# Side-chain substitutions in a nanobody against toxin RelG

Our target was RelG, the toxin of a bacterial toxin-antitoxin pair. The site was a largely helical surface where nonpolar and charged side chains lay close together.

Target sequence: MQNSSGMKTSTGDKYLICYEENVVHKDIPNLPKTIWSRIKEIVKERLTFSPEKAGDPLLGEFKGHRRIRSGDYRLVYRISKLERTVIITAIEHREYIYKS

Starting nanobody: QVQLQESGGGLVQPGGSLRLSCAASGFTFNSGFMSWVRQAPGEGREWVSSIRLSNGQTFYAKSVKGRFTIARDNVKNTLYLLMDSLKSDDTAVYYCAKVSEDFGGPFDSWGQGTQVTVSS

The two are predicted to dock like this:
Amino acid sequence: MQNSSGMKTSTGDKYLICYEENVVHKDIPNLPKTIWSRIKEIVKERLTFSPEKAGDPLLGEFKGHRRIRSGDYRLVYRISKLERTVIITAIEHREYIYKS
Amino acid sequence: QVQLQESGGGLVQPGGSLRLSCAASGFTFNSGFMSWVRQAPGEGREWVSSIRLSNGQTFYAKSVKGRFTIARDNVKNTLYLLMDSLKSDDTAVYYCAKVSEDFGGPFDSWGQGTQVTVSS
């Protein structure tokens, strides 16, 4: 799991952002640069302060996770309230858009 | 200009070992990640292993953990992948790749690849 403490913007009121190991090494490196730039802005603006309101809750085997859509991609995360940390668990292309 | 050159691939029997090298130039080993990524015929690219250059922390895909070791030599600017207990499923072209951002980002440089073939 990659610790990304560089996402802090102020003392005390915000969530820390962490990316799971698979996201850092598999999902992110395969993103276009423009998509990664948009994801970083979403994380900074929507997840750092109000992660409970930012994404839609998921059900089933992903219970406890939330999802935000950005174009053809989605960002999946969960919230650790004890540690005030958002853990990004996936960044992936939407299945329907296989166009094949 | 960043250049990555892989070497050390070849034909090996199951259970055998190989050491891959990636000679790097055009940057210093002080930030970002270097990774090994492989691609078998007819398949997509599969991440194998990474090392964070600022602190040497290593990461492995589940499929290779315990069998492969990523290592680096900062004096020679060389990345290694030591592969033990090789299986036929490890047959692939192995690429060296670089991520420049220390906290993660897209791959921004690739080598040409080196073929590893595990055949009984």
């Amino acid at each position: 799991m990659q610790n990304s403490s560089g996402m802090k913007t102020s003392t005390g009121d915000k969530y820390l952002i962490c990316y799971e190991e698979n996201v850092v090494h598999k999902d992110i490196p395969n993103l276009p640069k423009t998509i990664w730039s948009r994801i970083k802005e979403i994380v900074k603006e929507r997840l750092t302060f109000s992660p409970e309101k930012a994404g839609d809750p998921l059900l089933g085997e992903f219970k406890g996770h939330r999802r935000i859509r950005s174009g053809d991609y989605r960002l999946v995360y969960r919230i650790s309230k004890l540690e005030r940390t958002v853990i990004i668990t996936a960044i992936e292309h939407r299945e329907y858009i296989y166009k094949s | 200009q960043v250049q990555l050159q892989e070497s050390g691939g070849g034909l090996v029997q199951p259970g055998g070992s190989l050491r891959l090298s990636c000679a790097a130039s055009g940057f210093t080993f002080n930030s970002g990640f270097m990774s090994w990524v492989r691609q078998a015929p007819g398949e997509g690219r599969e991440w194998v292993s990474s090392i964070r250059l600022s602190n040497g922390q290593t990461f492995y895909a589940k499929s290779v953990k315990g069998r492969f070791t990523i290592a680096r030599d900062n004096v020679k600017n060389t990345l290694y992948l030591l592969m033990d207990s090789l299986k036929s499923d490890d047959t692939a072209v192995y690429y060296c790749a670089k991520v420049s951002e220390d906290f993660g980002g897209p791959f921004d440089s690739w080598g040409q690849g080196t073929q590893v073939t595990v055949s009984s």

Residues are numbered sequentially along each chain, without an antibody numbering scheme. Every structure and outcome here was computed, and none was confirmed by experiment.

In the starting model, the binder's Phe33, Trp47, Ser50 and Phe59 gathered around target His25, with Ser50 hydrogen-bonded to it. From the binder's CDR3 loop, Val99 and Phe107 met target Pro29, Pro106 rested against target Lys33 and Trp36, and Glu101 reached target Trp36 and Lys40.

## Glycine 105 to alanine

Changing glycine 105 to alanine in CDR3 was predicted to be deleterious. The glycine had grazed target Ile28, Pro29 and Trp36, and the mutant could not be placed reliably. Perhaps even a methyl group crowded this spot.

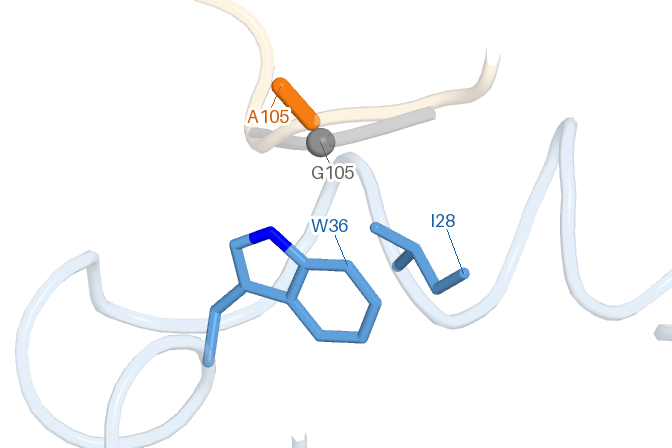
Binder glycine 105 (gray) to alanine (orange), with target Ile28 and Trp36 (blue). These views use one predicted model apiece and draw its polar contacts as dashes; only those that persist from model to model count as bonds in the text.

## Phenylalanine 59 to threonine

In CDR2, phenylalanine 59 to threonine ranked worse than the start. The ring had lain against target Glu21 and His25, a surface that short, polar threonine probably could not cover. No dependable binding arrangement emerged.

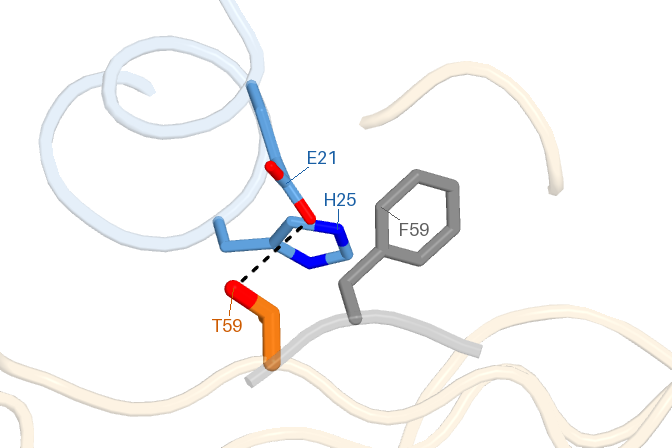
Phenylalanine 59 to threonine, with target Glu21 and His25.

## Glycine 105 to glutamate

Glycine 105 to glutamate also ranked worse. Glycine's light contact with target Ile28, Pro29 and Trp36 gave way to an uncertain complex. Since uncharged alanine had lost ground too, limited room or a need for glycine's backbone flexibility seemed likelier than charge alone.

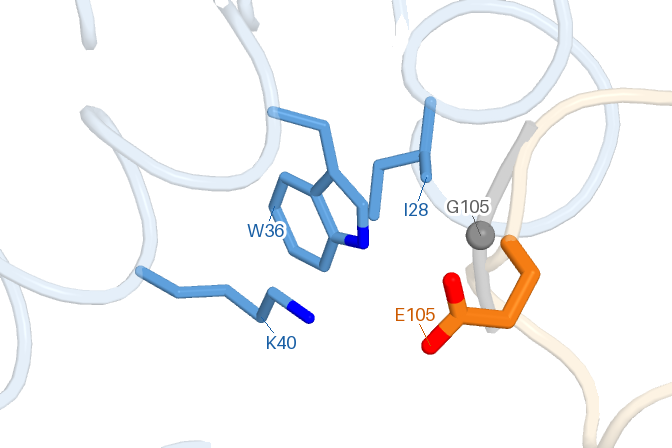
Glycine 105 to glutamate, with target Ile28, Trp36 and Lys40.

## Glutamate 101 to tyrosine

The CDR3 substitution of glutamate 101 to tyrosine was predicted to be deleterious. Glutamate had made a hydrogen bond to target Trp36 and a salt bridge with Lys40. Tyrosine lacks the negative charge, which may explain why this mutant had no trustworthy placement.

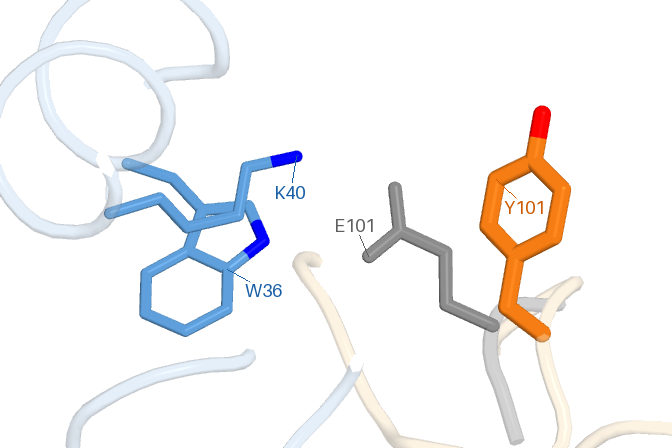
Glutamate 101 to tyrosine, with target Trp36 and Lys40.

## Arginine 52 to isoleucine

With arginine 52 changed to isoleucine in CDR2, the design ranked worse. The arginine had held no consistent contact with RelG, yet without it the binder's position became uncertain. The contacts did not explain this.

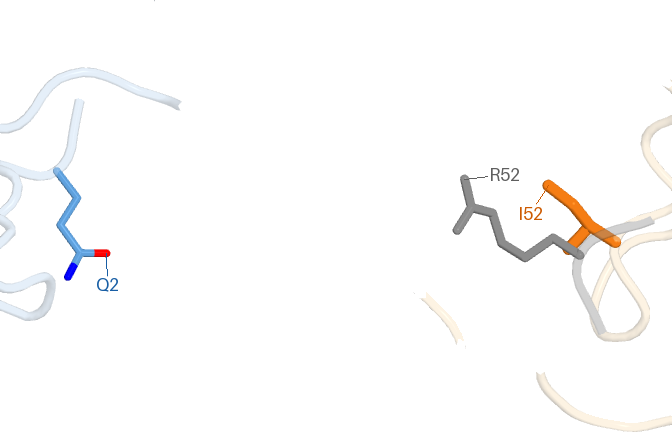
Arginine 52 to isoleucine, with target Gln2.

## Phenylalanine 107 to methionine

Phenylalanine 107 to methionine, in CDR3, was predicted to be deleterious. Phenylalanine had pressed against target Pro29 while their backbones shared a hydrogen bond, whereas the mutant gave no reliable complex. Aromatic rings stack well on proline, and a flexible chain may have been a poor substitute.

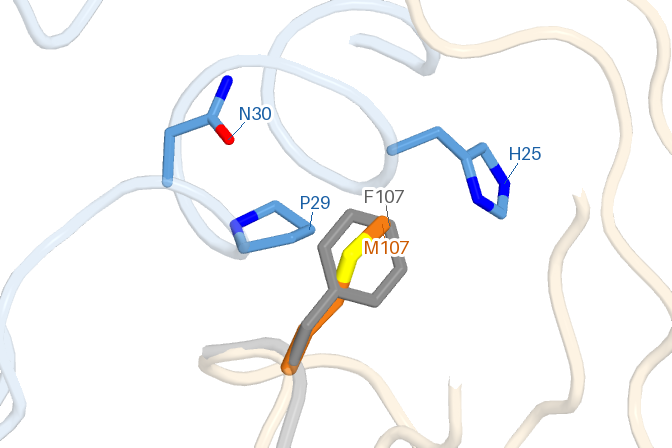
Phenylalanine 107 to methionine, with target His25, Pro29 and Asn30.

## Phenylalanine 107 to tryptophan

Phenylalanine 107 to tryptophan ranked better and replaced the start as the running best. Tryptophan kept the backbone hydrogen bond and packing with target Pro29 and extended to Asn30. Binder Val99 lost its contact with Pro29, but the broader ring apparently more than compensated.

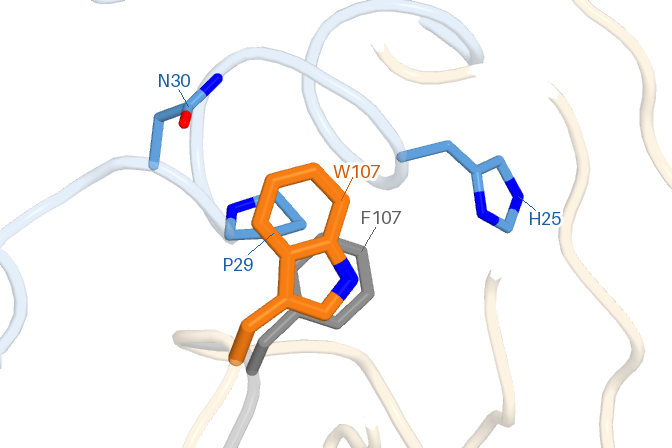
Phenylalanine 107 to tryptophan, with target His25, Pro29 and Asn30.

## Glycine 104 to methionine

Added to the Trp107 design, glycine 104 to methionine was predicted to be beneficial and was carried forward. This CDR3 glycine had only brushed target Ile28 and Trp36. Methionine settled against both, along with Tyr19 and Val24, probably burying a hydrophobic patch that glycine had left uncovered.

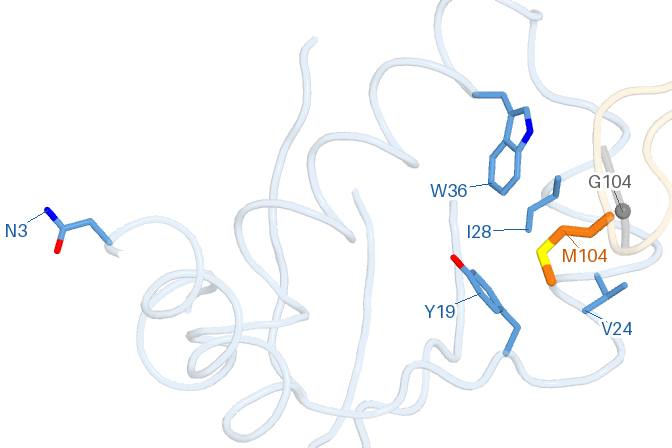
Glycine 104 to methionine, with target Asn3, Tyr19, Val24, Ile28 and Trp36.

## Serine 50 to histidine

Serine 50 to histidine, in CDR2, ranked far worse than the running best. By this stage the serine only skimmed target His25. Histidine packed against that residue and hydrogen-bonded to its backbone, but binder Phe33 lost its own contact there. The extra bulk may have disturbed the cluster around His25, so new contacts alone were a poor guide.

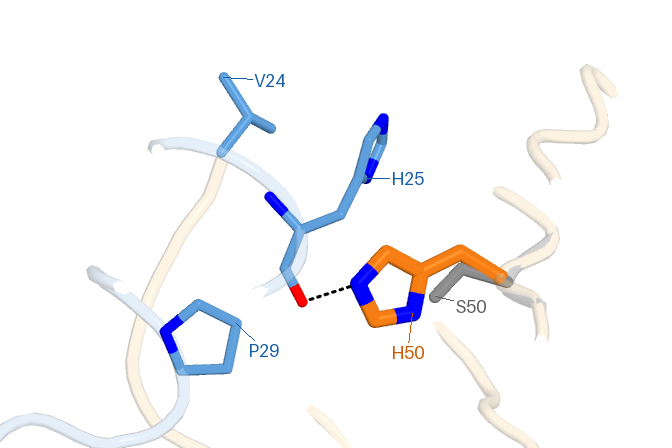
Serine 50 to histidine, with the earlier binder overlaid on the new pose beside target Val24, His25 and Pro29.

## Phenylalanine 59 to arginine

Phenylalanine 59 to arginine was predicted to be neutral, and the running best stayed unchanged. Arginine preserved the packing against target Glu21 and His25 and added a salt bridge to Glu21, while binder Val99 regained target Pro29. The cost of stripping water from the charges may have offset those gains.

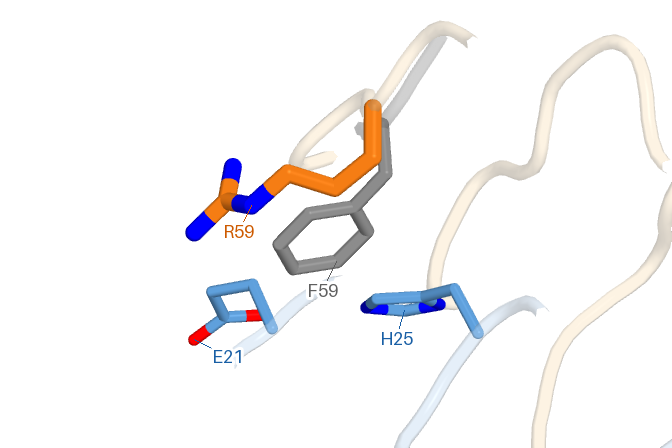
Phenylalanine 59 to arginine, with target Glu21 and His25.

## Phenylalanine 59 to leucine

The phenylalanine 59 to leucine mutant ranked worse. Leucine still met target Glu21 and His25, and binder Phe33 and Val99 picked up contacts with target Pro29. Taken with threonine and arginine, this suggested that the position suited a longer side chain with a flat face.

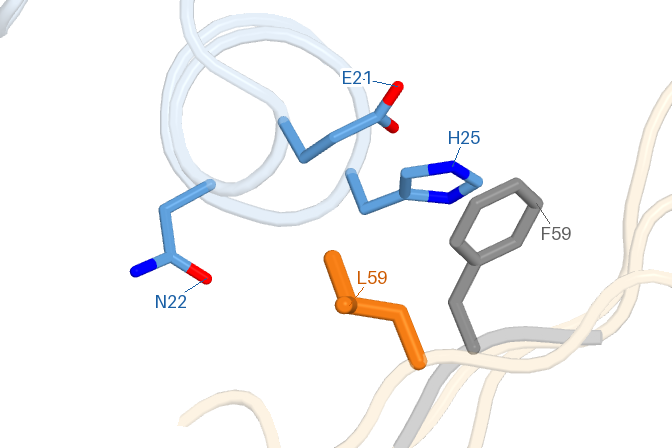
Phenylalanine 59 to leucine, with target Glu21, Asn22 and His25.

## Phenylalanine 103 to valine

In CDR3, phenylalanine 103 to valine was predicted to be strongly deleterious. The ring had made only glancing contact with target Val24, and valine made no lasting contact. So small a loss hardly explained the drop, though the ring might have supported the loop's shape.

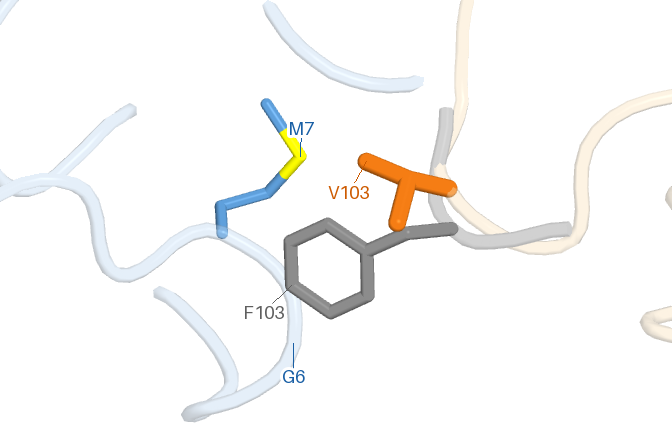
Phenylalanine 103 to valine, with the earlier binder overlaid on the new pose beside target Gly6 and Met7.

## Aspartate 102 to glutamate

Aspartate 102 to glutamate ranked better, joining Met104 and Trp107 in the running best. This CDR3 substitution kept the charge and lengthened the side chain by a methylene group. Neither residue steadily touched RelG, so the contacts left the gain unexplained.

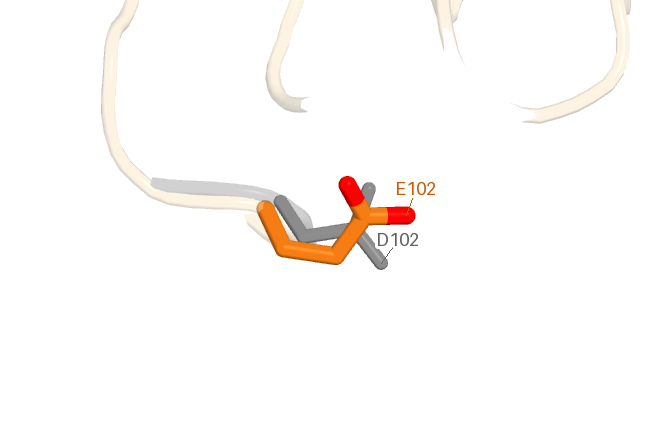
Aspartate 102 to glutamate, with no target residue near enough to draw.

## Aspartate 108 to tyrosine

Changing aspartate 108 to tyrosine in CDR3 gave a mutant that ranked far worse. Aspartate had lightly touched target Lys33, and with tyrosine the binder could not be positioned with confidence. The acid may have offered a loose electrostatic attraction or helped organize the loop.

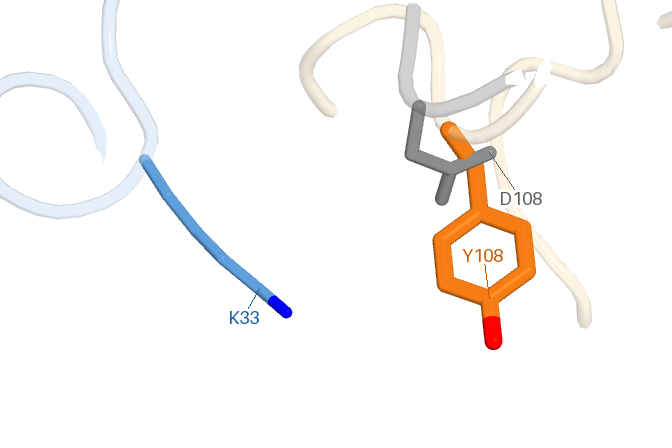
Aspartate 108 to tyrosine, with target Lys33.

## Phenylalanine 59 to tyrosine

Phenylalanine 59 to tyrosine ranked about level with the running best and was not kept. Either ring lay against target Glu21 and His25, and the hydroxyl brought no evident advantage. That fitted a preference for a large, flat group.

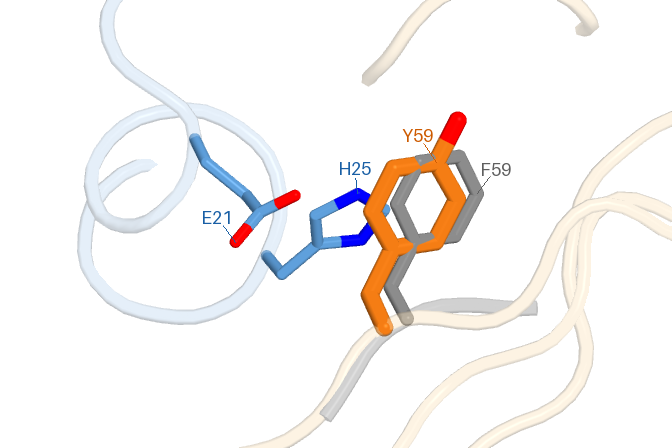
Phenylalanine 59 to tyrosine, with target Glu21 and His25.

## Tryptophan 107 to leucine

Tryptophan 107 to leucine was predicted to be deleterious, so tryptophan stayed. Leucine retained the backbone hydrogen bond and packing with target Pro29 but no longer reached Asn30. Together with the methionine result, this pointed to the value of a broad aromatic surface.

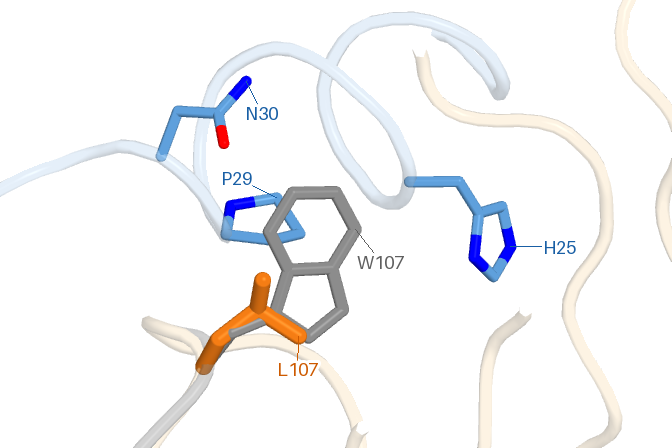
Tryptophan 107 to leucine, with target His25, Pro29 and Asn30.

## The resulting design and what the predictions favored

The overall best design combined phenylalanine 107 to tryptophan, glycine 104 to methionine and aspartate 102 to glutamate. It ranked far better than the start, and its interface was predicted with confidence.

Final nanobody: QVQLQESGGGLVQPGGSLRLSCAASGFTFNSGFMSWVRQAPGEGREWVSSIRLSNGQTFYAKSVKGRFTIARDNVKNTLYLLMDSLKSDDTAVYYCAKVSEEFMGPWDSWGQGTQVTVSS

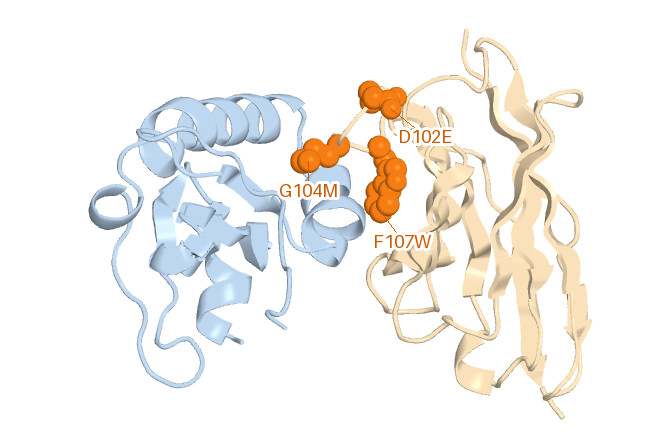
The whole final complex, with RelG in pale blue, the binder in pale orange, and its substituted Glu102, Met104 and Trp107 side chains as orange spheres.

So what did RelG want from a binder? In CDR3, the predictions favored a broad aromatic at 107 against target Pro29 and Asn30, and a flexible hydrophobic side chain at 104 against target Tyr19, Val24, Ile28 and Trp36. They favored glutamate at 101 facing target Trp36 and Lys40, and, for unclear reasons, glutamate over aspartate at 102. Binder Pro106, never varied, remained against target Lys33 and Trp36.

Around target His25, they favored a small residue at binder position 50 and a large, flat group at 59, where phenylalanine, tyrosine and arginine ranked alike. Binder Phe33 and Trp47 completed that cluster, although neither was varied.

The changes to avoid, by these predictions, were added bulk at 50 or 105, smaller side chains at 59, nonaromatic ones at 107, and tyrosine in place of the acids at 101 or 108. They also favored keeping the binder's Arg52 and Phe103, however little those residues touched the target.